The target was a nucleotidyltransferase domain-containing protein from Cetobacterium.

Target sequence: MLTREELLKSLKDNKEKLEMLGAFKIGIFGSYAKGTATEDSDIDILLELNPEGDIYGNYCNVKYFLEELYNKKVDLLTTSHFRRNYKTELAKKHNEIIQKKIMASVIYI

Starting minibinder sequence: GVEVTLDLKNGKILIIRIRLDSKEEKLEAQYELAKSFVEELKDKVDLEIKEFKLEGNIITIKLSADGKITEKEIRAIEFFLSQMKKILEEVED

A model of the two together, with the target as the first chain:
Amino acid sequence: MLTREELLKSLKDNKEKLEMLGAFKIGIFGSYAKGTATEDSDIDILLELNPEGDIYGNYCNVKYFLEELYNKKVDLLTTSHFRRNYKTELAKKHNEIIQKKIMASVIYI
Amino acid sequence: GVEVTLDLKNGKILIIRIRLDSKEEKLEAQYELAKSFVEELKDKVDLEIKEFKLEGNIITIKLSADGKITEKEIRAIEFFLSQMKKILEEVED
């Protein structure tokens, strides 16, 4: 089973390739970052993409590259969602809760 | 978890259904978050919102285009849905 430490090392070793695919900043979160992953766990990646590029294409390229590399499903969450202008207090509250939860576990490479 | 299905009708109408598995107070938060995603999607893809509602634990979104929905537009929609799905799942937890 892929470990947190192996995942972080692999991502760091591939950092230049990921940057060429459009990734400005990459971290892991969720079960792998917390050290609680199982064989059934997806790999959760927090991704900041180059805003001046082909954002959707770069998202897909990073996702495919990582899924092929690890032979596992990779969930990419882009950081732009935390900066979205939520119009209601309920949406703002939950956006803050979600952001704090993810940032509490995130480990950047 | 959160399940998302996408139906394309006659190349012009998209029906998106989001099944949520959350308590009532979280359902309202998930609905409001989904609204933010759809508003951004509308600005990026030339689509008209025909229906957007929460009934029970299912959000239904109906979008229509003037012409044929292009492959580029479908890829943009899939991107936004994947991001929305992940965010809505974080609310459940």
């Amino acid at each position: 089973m892929l470990t947190r430490e192996e995942l972080l090392k692999s991502l760091k070793d591939n950092k230049e390739k990921l940057e060429m695919l459009g990734a400005f900043k990459i971290g892991i979160f969720g079960s792998y970052a917390k050290g609680t992953a199982t064989e059934d766990s997806d790999i959760d990646i927090l991704l900041e993409l180059n805003p001046e590029g082909d954002i959707y294409g770069n998202y897909c390229n990073v996702k495919y590259f990582l899924e092929e590399l690890y032979n596992k499903k990779v969930d990419l969450l882009t950081t732009s969602h935390f900066r979205r202008n939520y119009k209601t207090e309920l949406a703002k509250k939950h956006n803050e809760i979600i952001q704090k939860k993810i940032m509490a576990s995130v480990i950047y490479i | 978890g959160v399940e998302v299905t996408l139906d394309l009708k006659n190349g012009k109408i998209l029906i998106i259904r989001i099944r949520l598995d959350s308590k009532e107070e979280k359902l309202e938060a998930q609905y409001e978050l989904a609204k933010s995603f759809v508003e951004e999607l509308k600005d990026k893809v030339d689509l008209e919102i025909k229906e957007f509602k929460l009934e029970g634990n299912i959000i239904t979104i109906k979008l229509s285009a003037d012409g044929k929905i292009t492959e580029k537009e479908i890829r943009a929609i899939e991107f936004f849905l994947s991001q929305m799905k992940k965010i809505l799942e974080e609310v459940e937890d």

The structures and binding effects described here, however plausible, were computed rather than measured.

## Variant 1: positions 33 and 36

The binder's Leu33 was changed to Gln and Ser36 to Asn. Both original residues touched target Tyr86, and Leu33 also met Ala91. The variant was predicted to bind worse and was dropped. It could not be placed reliably on the target, so no contacts explained the loss.

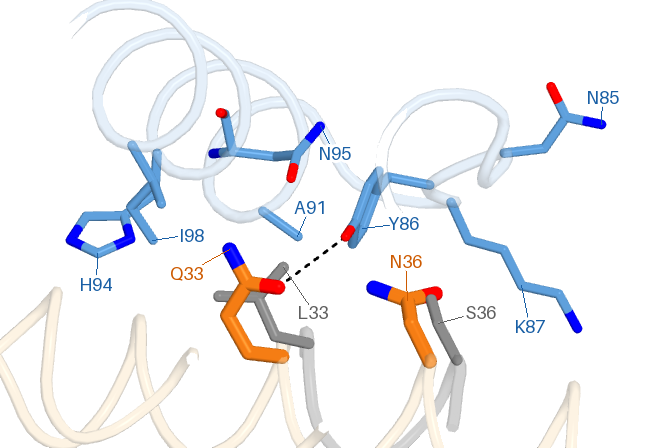
Leu33 to Gln and Ser36 to Asn, with old side chains gray, new ones orange and target residues, including Tyr86 and Ala91, blue. In every panel, a dashed line is a polar contact in that particular model; the text follows the consensus of the predictions, so the two can differ.

## Variant 2: positions 36 and 87

The binder's Ser36, beside target Tyr86, was changed to Glu, and Ile87, against target Leu77, His81 and Ile98, to Tyr. This variant was expected to gain affinity, and both changes were carried forward.

Glu36 hydrogen-bonded to the target's Thr88 side chain and to the backbone of Lys87 and Thr88. Tyr87 kept the isoleucine's contacts and added hydrogen bonds to target Tyr86, Asn95 and the His81 backbone. The longer side chains probably reached polar partners previously out of range, though neither could be credited alone.

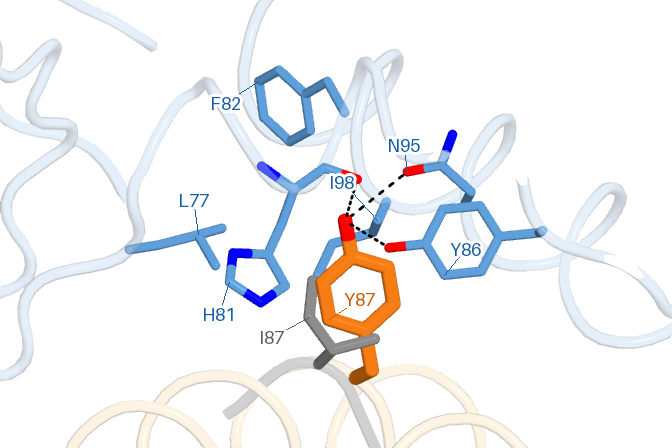
Ile87 to Tyr among target Leu77, His81, Tyr86, Asn95 and Ile98.

## Variant 3: position 33

Leu33 to Asn replaced a binder side chain that rested on target Ala91. In the model, this made the binder less potent than the best design so far. Asn33 hydrogen-bonded to target His94 and Asn95, while binder Tyr87 lost its bond to Asn95, suggesting competition for that partner.

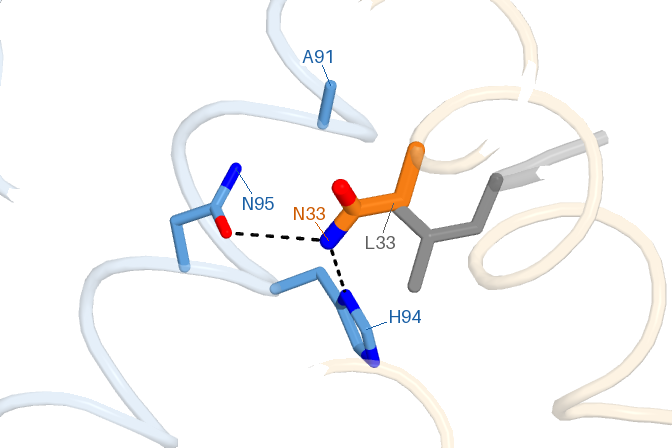
Leu33 to Asn near target Ala91, His94 and Asn95.

## Variant 4: positions 44 and 87

The binder's Lys44, which grazed target Tyr56, was changed to Met, and Tyr87, hydrogen-bonded to target His81, Tyr86 and Asn95, to Phe. Predicted binding worsened, and the variant was discarded. Met44 settled against Tyr56 and Phe87 retained much of the packing, but the tyrosine's hydrogen bonds disappeared. The missing hydroxyl was the likely cause, although it was not tested separately.

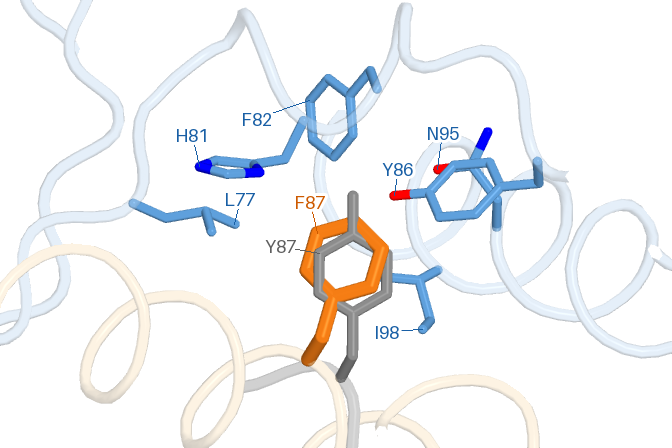
Tyr87 to Phe with target His81, Phe82, Tyr86 and Asn95.

## Variant 5: positions 29 and 32

Ala29 to Arg and Glu32 to Asn altered binder residues lying against target Leu90. The variant was expected to lose affinity. Arg29 still met Leu90, but Asn32 hardly reached it. Poorer coverage of the leucine, or a bulky cation beside it, may have been responsible.

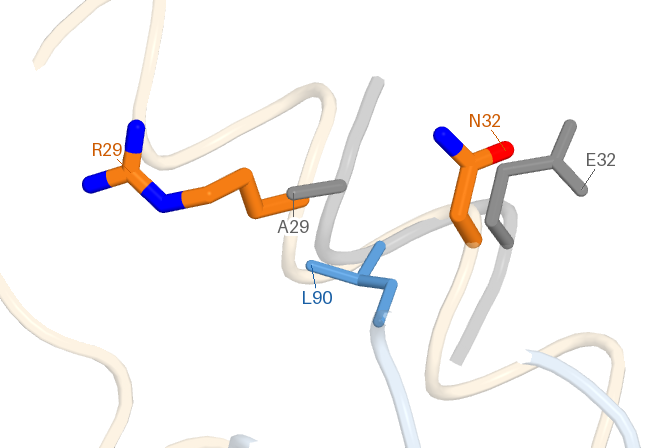
Ala29 to Arg and Glu32 to Asn beside target Leu90.

## Variant 6: positions 32 and 93

The binder's Glu32, on target Leu90, was changed to Trp, and Asp93, salt-bridged to target Lys101, to Tyr. Together the changes lowered the computed potency. Trp32 found no partner beyond Leu90, and Tyr93 made no lasting contact, so a charge pair had apparently been surrendered for little return.

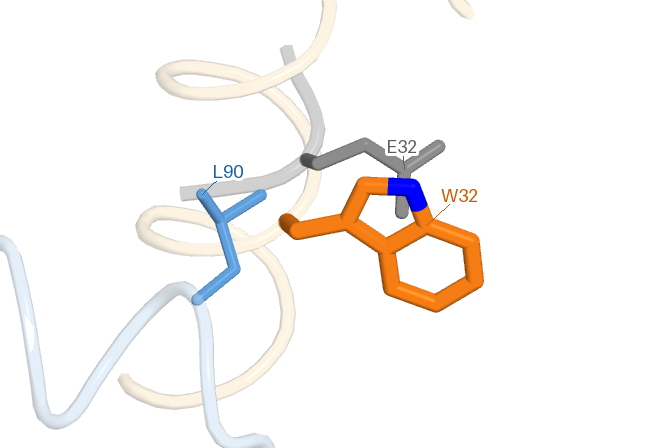
Glu32 to Trp beside target Leu90.

## Variant 7: positions 36 and 87

Glu36 to Thr and Tyr87 to Met replaced the binder residues hydrogen-bonded, respectively, to the target's Lys87–Thr88 loop and to its His81, Tyr86 and Asn95. The variant was dropped for weaker predicted binding. Thr36 touched target Arg84 and Tyr86, and Met87 touched Leu77 and Ile98. Neither preserved the hydrogen bonds, a loss that probably outweighed contacts gained elsewhere.

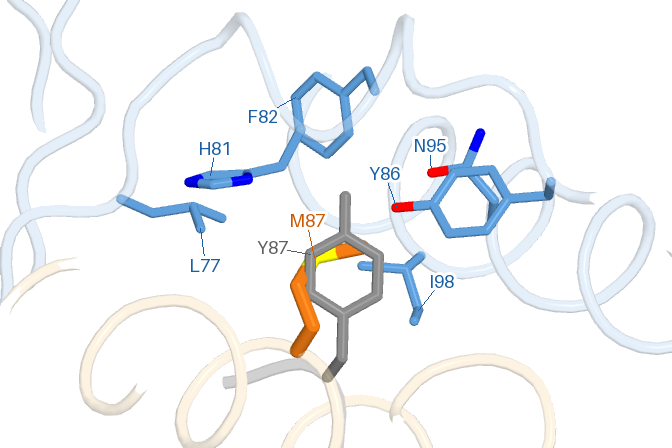
Tyr87 to Met among target Leu77, His81, Asn95 and Ile98.

## Variant 8: position 37

The binder's Phe37, which lay against target His81, was changed to Leu. This was predicted to leave the binder far less potent. Leu37 touched target His81 and Tyr86, but binder Leu33 and Phe80 lost contact with target Ala91 and Tyr56, respectively. The aromatic ring may have supported packing along both binder helices.

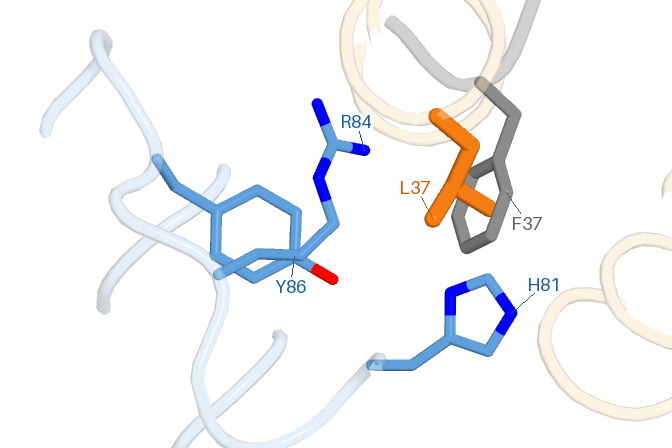
Phe37 to Leu near target His81, Arg84 and Tyr86.

## Variant 9: positions 32 and 33

The binder's Glu32, on target Leu90, was changed to Asp, and Leu33, on target Ala91, to Phe. A large loss of affinity was predicted. No dependable bound arrangement emerged, leaving the cause and the share of each change unresolved.

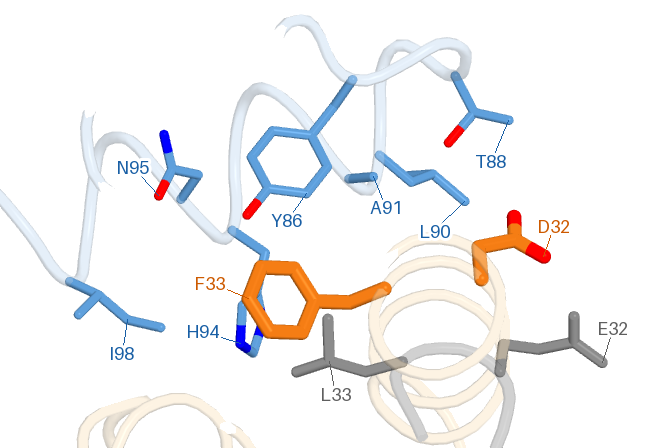
Leu33 to Phe and Glu32 to Asp near target Leu90, Ala91 and His94.

## Variant 10: position 29

Ala29 to Val enlarged a binder side chain touching target Leu90. The variant bound better in the model and was kept. Val29 contacted both Leu90 and His94 of the target, and binder Glu90 gained contact with target Ile102. A small branched hydrocarbon plausibly filled the space against this target helix more fully than a methyl group.

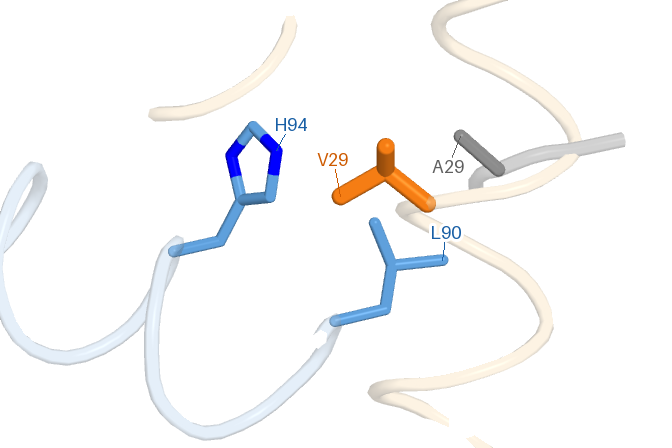
Ala29 to Val beside target Leu90 and His94.

## Variant 11: positions 29 and 36

The binder's Val29, against target Leu90 and His94, was returned to Ala, and Glu36, bonded to the target's Lys87–Thr88 backbone, was changed to Asn. The variant was expected to lose much of its affinity. Ala29 kept the same neighbours, but Asn36 touched only target Tyr86. Losing the hold on the loop probably compounded the cost of removing the valine.

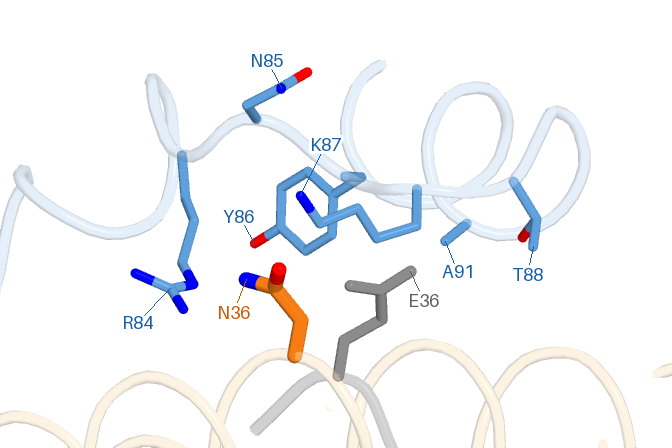
Glu36 to Asn near target Tyr86, Lys87 and Thr88.

## Variant 12: positions 36 and 37

The binder's loop-contacting Glu36 was changed to Asp, and Phe37, on target His81, to Tyr. Computed potency fell far below that of the best design so far.

Asp36 formed a salt bridge with target Arg84 and bonded to the backbone of Lys87, but no longer to that of Thr88. Tyr37 hydrogen-bonded to His81. The shorter acid may have fitted the loop poorly, or the added hydroxyl may have disturbed nearby packing.

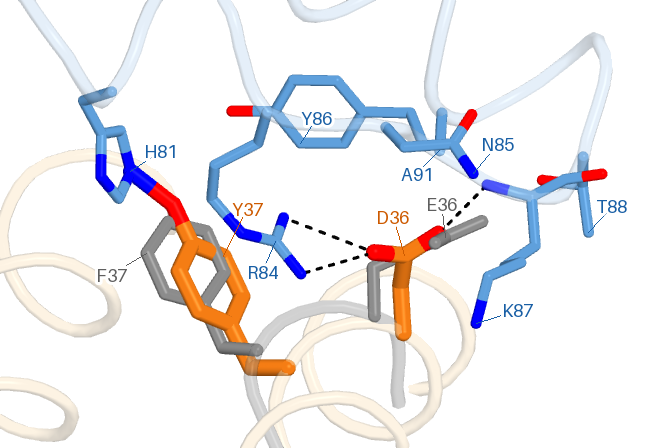
Glu36 to Asp and Phe37 to Tyr with target His81, Arg84, Lys87 and Thr88.

## Variant 13: positions 33 and 93

The binder's Leu33, against target Ala91, was changed to Pro, and Asp93, by now only brushing target Lys101, to Asn. The variant was predicted to bind far worse and was rejected. Its placement on the target was uncertain, but proline lacks a backbone amide hydrogen and may have disrupted the binder's first helix.

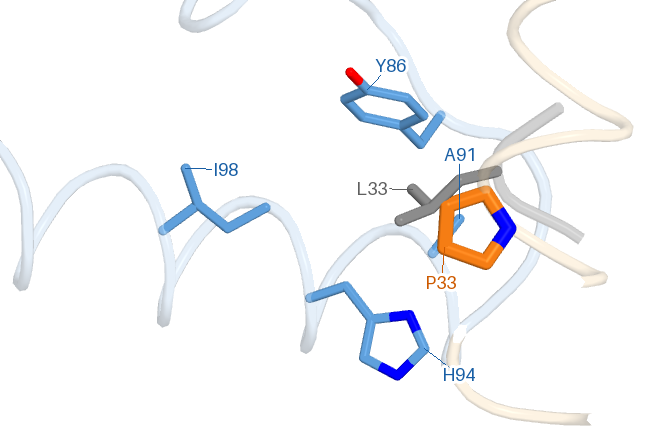
Leu33 to Pro near target Tyr86, Ala91 and His94.

## Variant 14: positions 75 and 83

The binder's Arg75, salt-bridged to target Asp54, was changed to Lys, and Gln83, hydrogen-bonded to target Thr78 and the Leu76 backbone, to Glu. Affinity was expected to fall sharply.

Lys75 lost the salt bridge and merely skimmed target Tyr56. Glu83 held Thr78 but released Leu76, consistent with a carboxylate's inability to donate a hydrogen bond. The broken charge pair and the new charge within the interface could both have contributed.

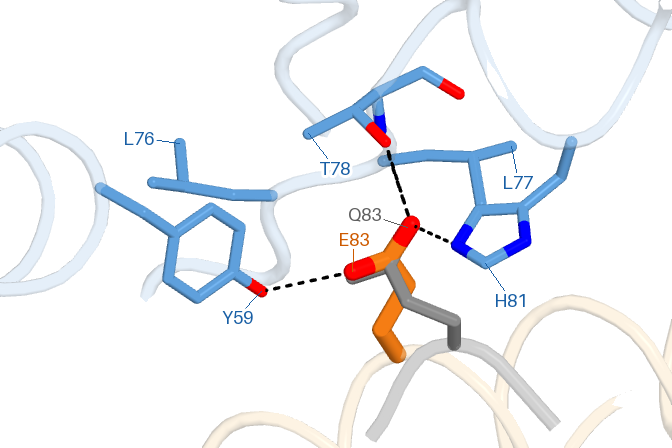
Gln83 to Glu beside target Leu76, Leu77 and Thr78.

## Variant 15: positions 83 and 90

The binder's Gln83, bonded to target Leu76 and Thr78, was changed to Asn. Its Glu90, which touched target Ile98 and Ile102 and paired with Lys101, was changed to Met. The changes raised the predicted potency, and both were retained.

Asn83 kept the Thr78 bonds without introducing a charge, although the Leu76 bond was lost. Met90 gave up the salt bridge and lay against Ile98, Lys101 and Ile102. Methionine probably suited this largely hydrocarbon surface, but neither change was isolated.

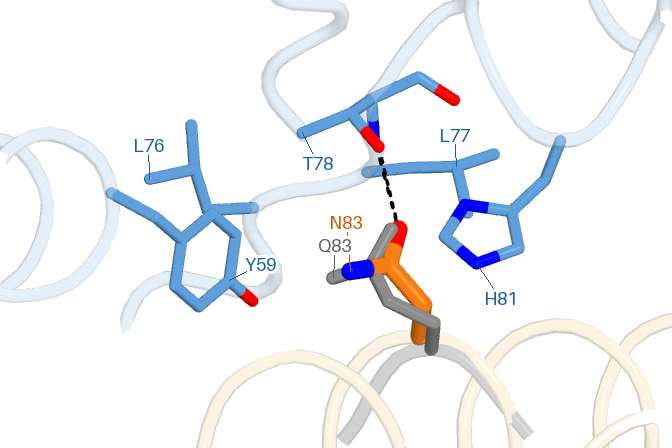
Gln83 to Asn near target Leu77, Thr78 and His81.

## Variant 16: position 79

Phe79 to Tyr added a hydroxyl to a binder ring surrounded by target Ile55, Tyr56, Tyr59, Thr78 and His81. The prediction showed no clear gain or loss, so Phe79 stayed. Tyr79 kept these neighbours and hydrogen-bonded to target Thr78, Ser80 and His81, perhaps only repaying the cost of removing its hydroxyl from water.

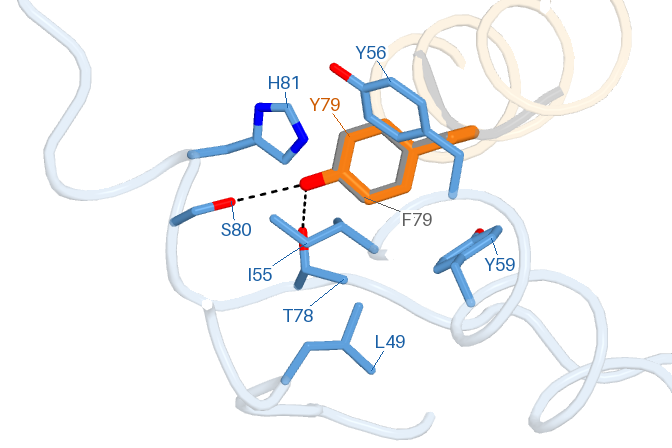
Phe79 to Tyr with target Tyr56, Thr78, Ser80 and His81.

## Variant 17: positions 33 and 79

The binder's Leu33, on target Ala91, was changed to Phe, and Phe79, in the same pocket as before, again to Tyr. The variant was expected roughly to match the affinity of the best design so far and was not adopted.

Tyr79 repeated its hydrogen bonds, and Phe33 reached target Tyr86, Ala91, His94, Asn95 and Ile98 without evident benefit. Since Phe33 was tolerated here, the loss in variant 9 may have reflected Asp32 or the different surrounding sequence.

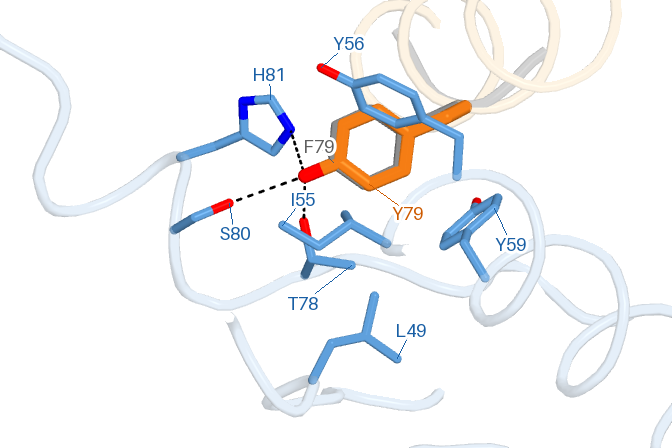
Phe79 to Tyr among target Ile55, Tyr59, Thr78 and His81.

## The final design

Variant 15 was the best overall and was predicted to bind far better than the starting design. It carried Ala29 to Val, Ser36 to Glu, Gln83 to Asn, Ile87 to Tyr and Glu90 to Met.

Final sequence: GVEVTLDLKNGKILIIRIRLDSKEEKLEVQYELAKEFVEELKDKVDLEIKEFKLEGNIITIKLSADGKITEKEIRAIEFFLSNMKKYLEMVED

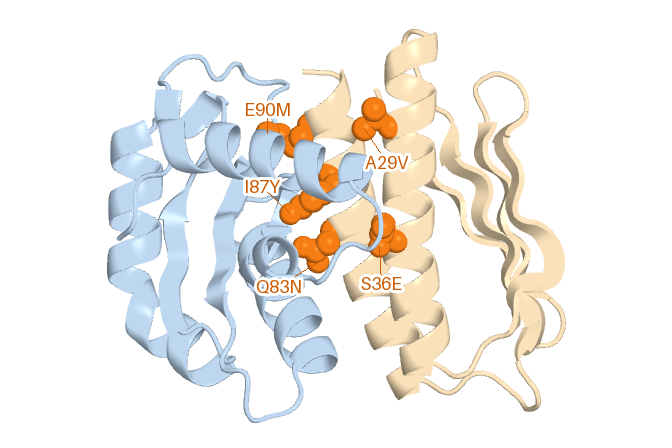
The final complex, with the target pale blue, the binder pale orange and side chains differing from the start as orange spheres.

On the binder's first helix, the predictions favored a small branched hydrophobe at 29 against target Leu90 and His94, a nonpolar residue at 33 and phenylalanine at 37. Position 36 was best served by glutamate, long enough to reach the backbone of target Lys87 and Thr88.

On the second helix, they favored arginine at 75 near target Asp54, an aromatic ring at 79 and a neutral amide at 83 facing target Thr78. Tyrosine at 87 combined packing with hydrogen bonding, and methionine at 90 covered target Ile98 and Ile102. Several of these preferences rested on paired changes. The salt bridges from binder Glu40 to target Arg84, and from binder Lys86 to target Asp44 and Asp75, also contributed contacts but were never tested.

The predictions argued against proline or polar amides at binder position 33, leucine at 37, shorter side chains at 32 or 36, a negative charge at 83 and removal of the hydroxyl at 87. Added contacts alone did not reliably improve predicted binding, particularly when they came at the expense of existing ones.